# Fitting a minibinder to the strands and loops of LppJ

The binder described here covers a patch of beta strands, bordered by loops, on the mycobacterial lipoprotein LppJ. The strands offer tyrosines and hydrophobic side chains mixed with polar ones, while the loops hold several aspartates and a tryptophan.

Target sequence: MSVERLHSKPSDVLDHPADPVTDQQSKDQVIAPARQIVALTGLRTASAGYLLMSCKNRDDPPYQGAVYLTFGLPAGERADTYFDTIASALGSHGWAEGAPQNDHAFGHVFSRDAVTATVYSDGDAPGVGVVRIYGQCRNLNDHRTDPTGWVDVTGEVTSPR

The starting design is a helical minibinder of 85 residues: SREVYRRLAEIVRSGDLEAARSFEVESEEDVVEALKEIARRAESAEALEKARNVTSVMVARASDNDQKEKAWLVARRLKQRLLEQ

Every structure and outcome here is a computed prediction, untested in the lab. Each step mutates the binder and is compared with the current lead, the best design so far.

## Helix 5 and its neighbors

Problem: Step 1 changes lysine 36 to arginine and tryptophan 72 to lysine. Lys36, in helix 3, forms a salt bridge with target Asp124, and Trp72, in helix 5, lies across target Leu51, Tyr68 and Trp150. How does the variant fare?

Solution: It ranks lower, with no reliable placement on the target. A charge on that largely hydrophobic patch may be costly, though either mutation could be responsible.

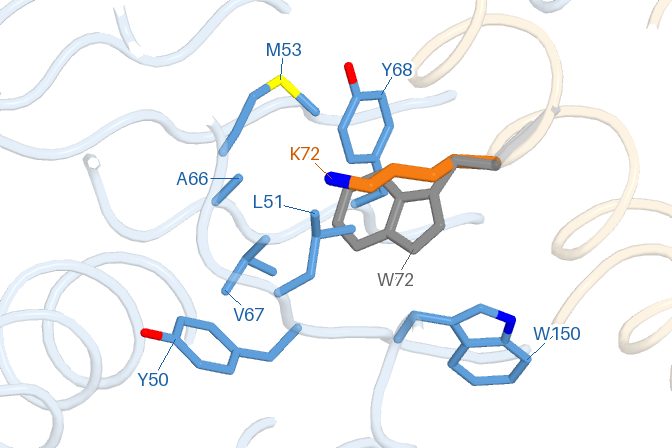
Tryptophan 72 to lysine, overlaid on the earlier pose, with the old side chain gray, the new one orange and target residues including Leu51, Tyr68 and Trp150 blue. Here and below, any dashes link polar atoms that lie close in one sampled model; the text follows the consensus of the predictions, so the two can differ.

Problem: Binder Glu69 bonds to target Tyr68 and Arg132, while binder Arg76 hydrogen bonds to target Ser47 and Ala48. What happens when step 2 changes glutamate 69 to asparagine and arginine 76 to lysine?

Solution: The variant is expected to be a weaker binder, and its position is uncertain. Asparagine cannot form the salt bridge to target Arg132, which is one plausible cause.

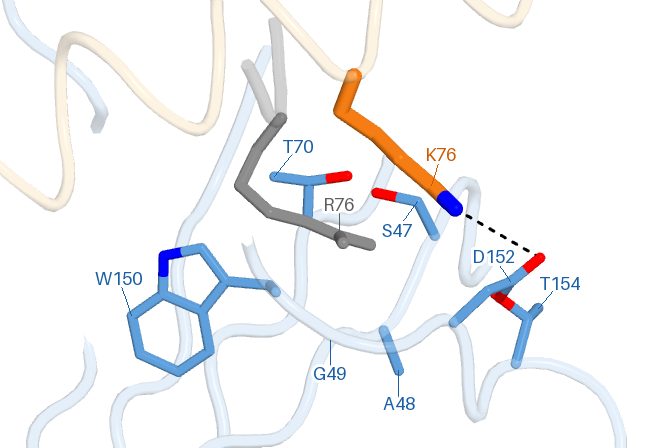
Arginine 76 to lysine, beside target Ser47, Ala48 and Trp150.

Problem: Step 3 changes arginine 52 to serine and asparagine 65 to leucine. Arg52, in helix 4, rests on target Trp150, and Asn65, early in helix 5, hydrogen bonds to the backbone of target Ser54 and Lys56. Where does this rank?

Solution: It ranks lower and finds no convincing docked position. Leucine's side chain cannot make hydrogen bonds, which may explain the drop, although the serine could contribute.

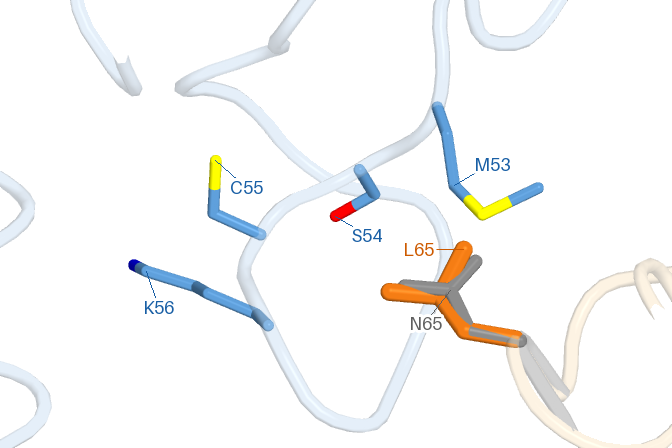
Asparagine 65 to leucine, overlaid on the earlier pose near target Met53, Ser54 and Lys56.

Problem: Late in helix 5, binder Arg77 touches target Asp124, and binder Gln80 meets target Ala46 and Val128. What follows from step 4, arginine 77 to leucine and glutamine 80 to glutamate?

Solution: Weaker binding is predicted, without a dependable pose. Both mutations make the binder more negative, which probably suits the target's nearby acidic loop poorly.

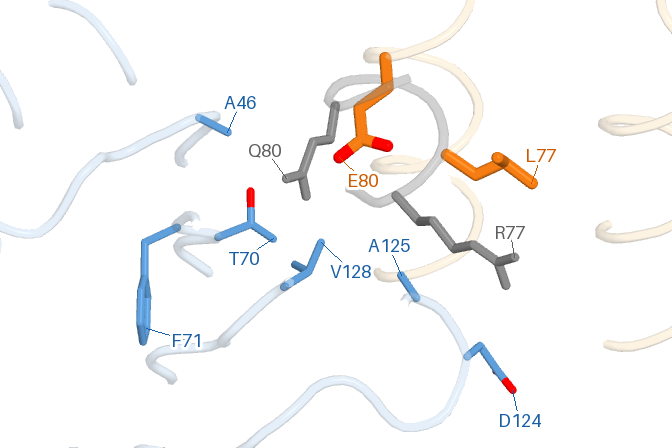
Arginine 77 to leucine and glutamine 80 to glutamate, with target Ala46, Asp124 and Val128.

Problem: Step 5 combines lysine 36 to arginine with alanine 75 to arginine. Lys36 pairs with target Asp124, and Ala75 sits against target Trp150. What do the larger side chains do?

Solution: The design ranks lower and cannot be placed with confidence, so the start remains the current lead. Arg75 may crowd the target's tryptophan, but Arg36, shared with step 1, is also a suspect.

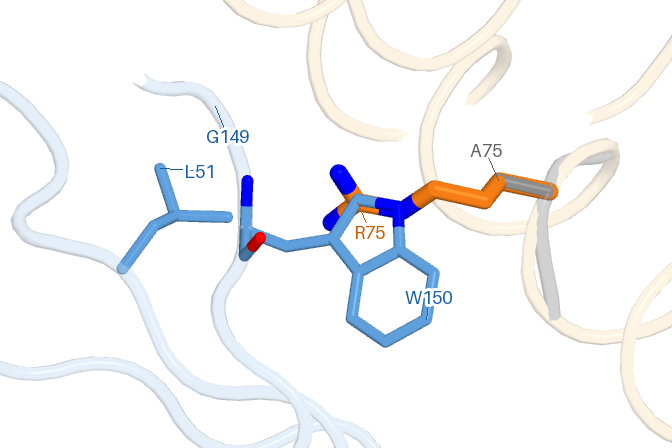
Alanine 75 to arginine, overlaid on the earlier pose by target Leu51, Gly149 and Trp150.

## The target loops at Asp59 and Trp150

Problem: Step 6 changes serine 63 to lysine and arginine 76 to threonine. Ser63, in the loop before helix 5, shares a backbone hydrogen bond with target Asp59, and Arg76 reaches target Ser47, Ala48 and Trp150. How does the pair compare?

Solution: It ranks far higher and becomes the current lead. Lys63 keeps the backbone bond, adds a salt bridge to target Asp59 and hydrogen bonds to the backbone of target Arg144. Thr76 rests against target Ser47. The new charge pair and a smaller residue over the strands may both help.

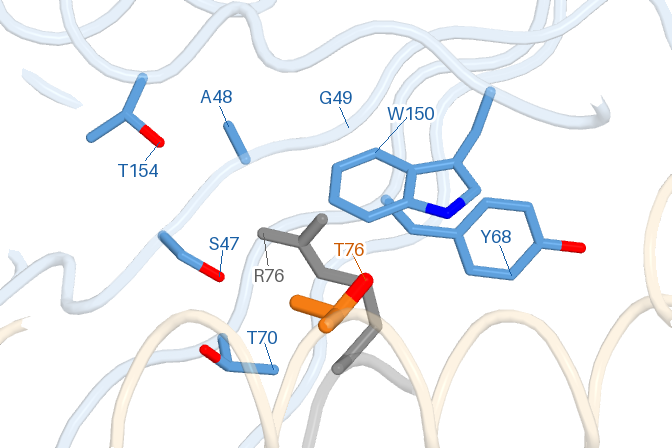
Arginine 76 to threonine, among target Ser47, Thr70 and Trp150.

Problem: In the current lead, binder Arg52 only grazes target Trp150, and binder Leu83 has no consistent partner. What comes of step 7, arginine 52 to leucine and leucine 83 to histidine?

Solution: This is expected to be a stronger binder, and both mutations carry forward. Leu52 just brushes target Trp150, as His83 does target Ala46, so these contacts explain little. Elsewhere, binder Asn65 gains a backbone bond with target Asn57, and binder Glu69 trades a hydrogen bond to target Tyr120 for one to Tyr134.

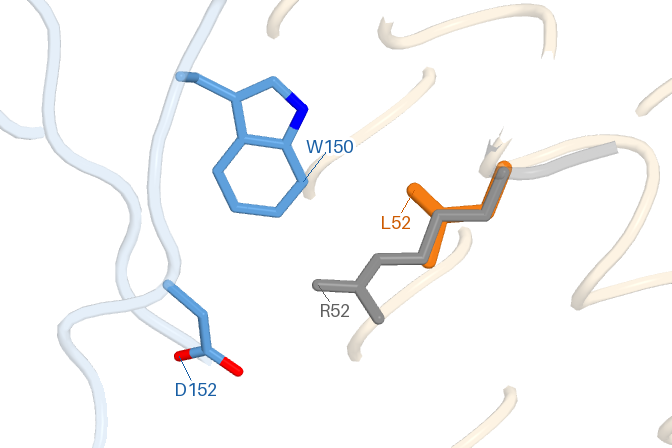
Arginine 52 to leucine, next to target Trp150 and Asp152.

Problem: Step 8 changes lysine 63 to arginine and lysine 79 to arginine. These lysines form salt bridges with target Asp59 and Asp152, respectively. Does the type of positive side chain matter?

Solution: The ranking is about the same, and the current lead stays. Arg79 keeps its salt bridge. Arg63 loses its own but leans on target Asp59 and Arg144, perhaps an even exchange.

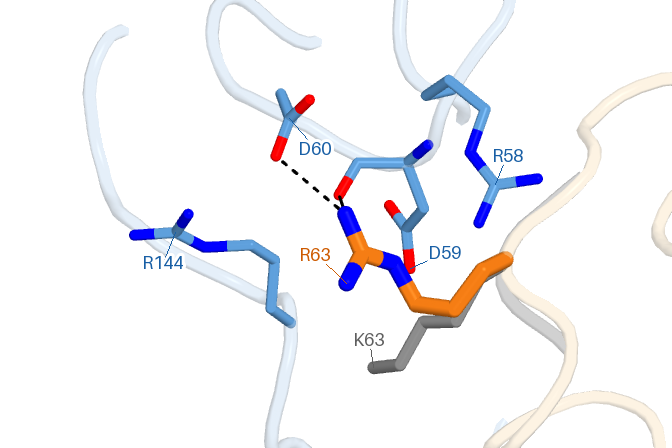
Lysine 63 to arginine, near target Arg58, Asp59 and Arg144.

## Around the start of helix 5

Problem: Binder Glu69 hydrogen bonds to target Tyr68 and Tyr134 and pairs with target Arg132. What is the effect of step 9, glutamate 69 to methionine?

Solution: A far weaker binder is expected. Met69 still touches target Tyr68, but the hydrogen bonds and salt bridge disappear. This lone mutation suggests that the site needs a carboxylate to satisfy its hydroxyls and positive charge, consistent with step 2.

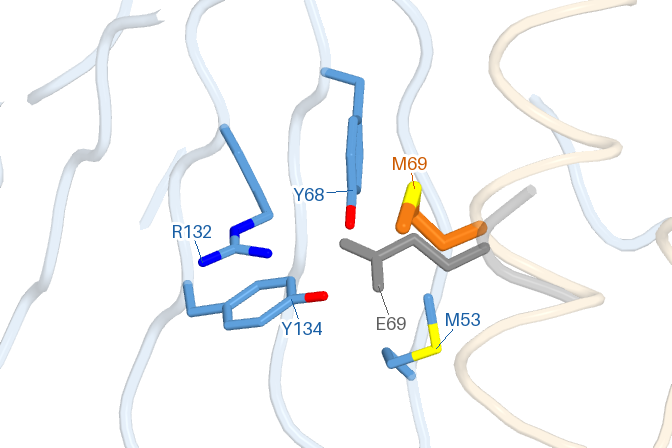
Glutamate 69 to methionine, facing target Tyr68, Arg132 and Tyr134.

Problem: Step 10 changes only lysine 63 to arginine, replacing the residue that bonds to target Asp59 and Arg144. How does it do alone?

Solution: It ranks about level, and Lys63 stays. Arg63 keeps the backbone bond to target Asp59 and lies against it, but approaches the like charge of target Arg58. Added packing may offset the lost salt bridge.

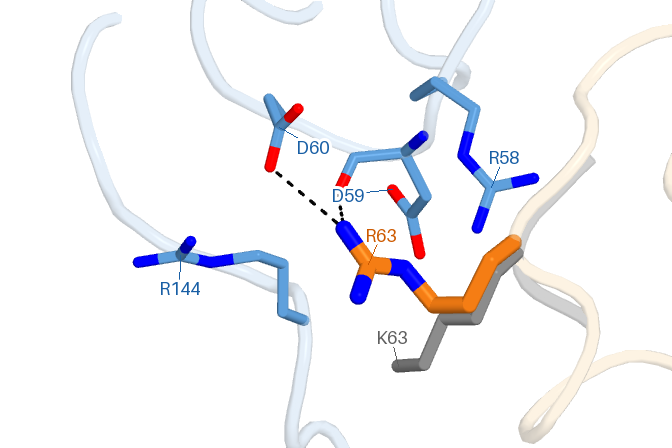
Lysine 63 to arginine, with target Arg58, Asp59, Asp60 and Arg144.

Problem: Step 11 changes valine 59 to threonine and asparagine 65 to aspartate. Val59, in helix 4, contacts target Gly149 and Trp150, while Asn65 bonds to the backbone of target Ser54, Lys56 and Asn57. What happens when shape is kept but chemistry changes?

Solution: The variant ranks far lower. Thr59 has no lasting contact, Asp65 merely skims target Met53 and Ser54, and binder Lys63 loses its hydrogen bonds. Aspartate lacks asparagine's hydrogen bond donor, and threonine makes a hydrophobic contact more polar. Either could loosen this region.

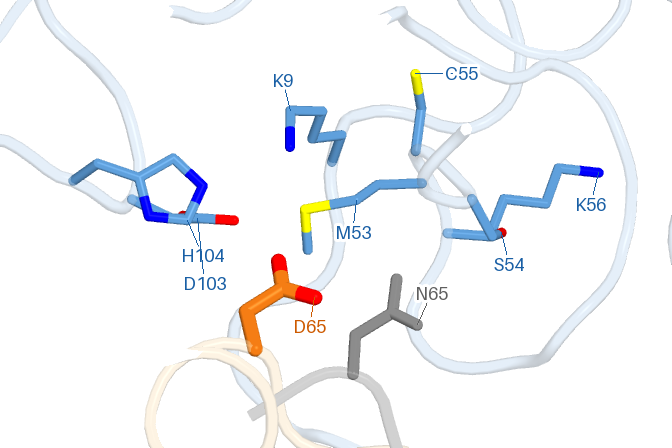
Asparagine 65 to aspartate, beside target Met53, Ser54 and Lys56.

## The central strands and the rim

Problem: Binder Trp72 spreads over target Gly49, Leu51, Met53, Tyr68, Trp150 and their neighbors. How does step 12, tryptophan 72 to alanine, turn out?

Solution: It ranks higher and takes over as the current lead. Ala72 touches only target Leu51, but binder Leu52, Ser56 and Ala60 make new contacts with target Trp150, Gly149 and Thr148, respectively, although Ser56 gives up its bond to that tryptophan. Removing the bulky ring probably lets helix 4 settle against this loop.

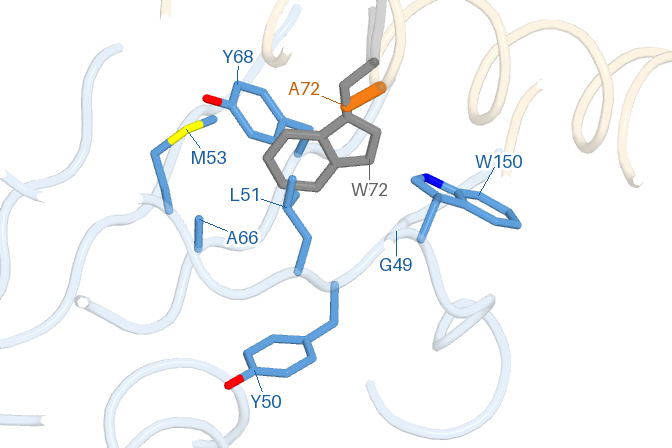
Tryptophan 72 to alanine, over target Leu51, Tyr68 and Trp150.

Problem: Binder Arg21, in helix 2, makes glancing contact with target Pro147. What does step 13, arginine 21 to lysine, do?

Solution: Predicted binding is essentially unchanged, and Arg21 is kept. Lys21 has no stable contact, suggesting that this position contributes little.

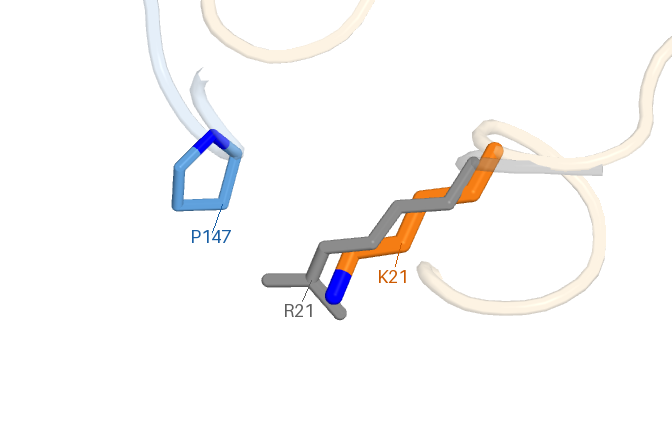
Arginine 21 to lysine, near target Pro147.

Problem: Step 14 changes lysine 79 to arginine and histidine 83 to leucine. Lys79 lies on target Trp150 and pairs with target Asp152, while His83 now touches target Thr154. Where does this land?

Solution: It is expected to be a stronger binder and becomes the current lead. Arg79 keeps those contacts and adds target Ser47, while the restored Leu83 lightly meets target Thr45 through Ser47 and Thr154. The helix end may fit more snugly, but neither mutation is isolated, and Arg79 brought no evident gain in step 8.

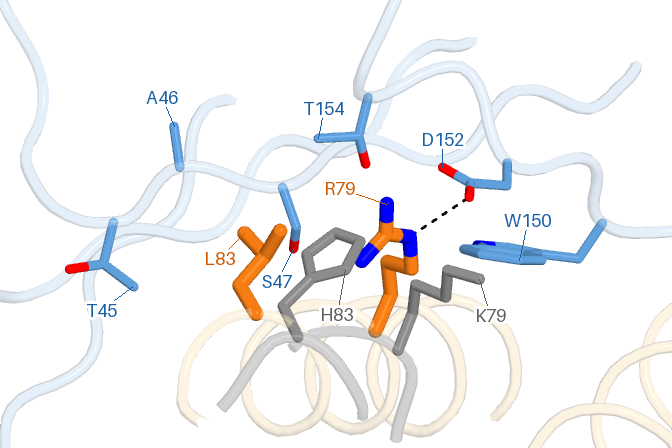
Lysine 79 to arginine and histidine 83 to leucine, with target Ser47, Trp150, Asp152 and Thr154.

Problem: Step 15 changes aspartate 64 to tyrosine and leucine 73 to arginine. Asp64, in the binder's loop, hardly reaches target Asn57 and Arg58, and Leu73 nestles against target Tyr68 and Val130. What is the result?

Solution: The variant ranks lower and is set aside. Tyr64 hydrogen bonds to target Arg58, and Arg73 pairs with target Asp124. However, binder Glu69 loses its hydrogen bond to target Tyr68, and binder Arg77 its salt bridge to target Asp122. The new bonds may come at the cost of more useful ones.

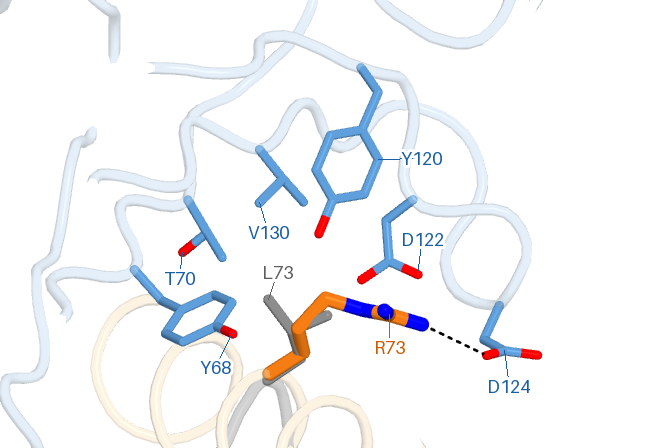
Leucine 73 to arginine, among target Tyr68, Tyr120, Asp124 and Val130.

## The whole interface

The best design comes from step 14 and ranks far higher than the start, differing from it by Leu52, Lys63, Ala72, Thr76 and Arg79.

Final sequence: SREVYRRLAEIVRSGDLEAARSFEVESEEDVVEALKEIARRAESAEALEKALNVTSVMVARAKDNDQKEKAALVATRLRQRLLEQ

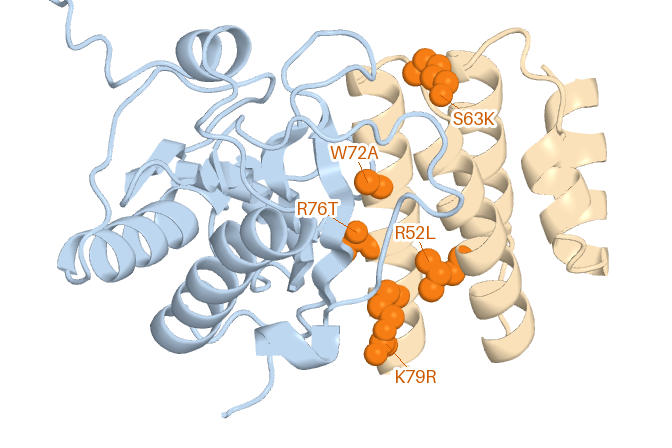
The final complex, with the target pale blue, the binder pale orange and side chains that differ from the start as orange spheres.

The predictions favor a helix lying across LppJ's strands with polar anchors along it. The best-supported anchor is glutamate at binder position 69, facing target Tyr68 and Arg132. Asparagine at 65 bonds to the target's backbone, and positive side chains at 63 and 79 meet target Asp59 and Asp152. Binder Lys36 and Arg77 complement target Asp124 and Asp122.

Between the anchors, the predictions favor compact residues: alanine at 72 and, less certainly, alanine at 75 and threonine at 76. Hydrophobic side chains at 52 and 59 sit against target Trp150, and leucine at 73 covers target Val130.

They argue against removing the charge at 69. On the weaker evidence of paired mutations, they also disfavor replacing binder Asn65, placing long positive side chains at 72, 73 or 75, and making the end of helix 5 more acidic.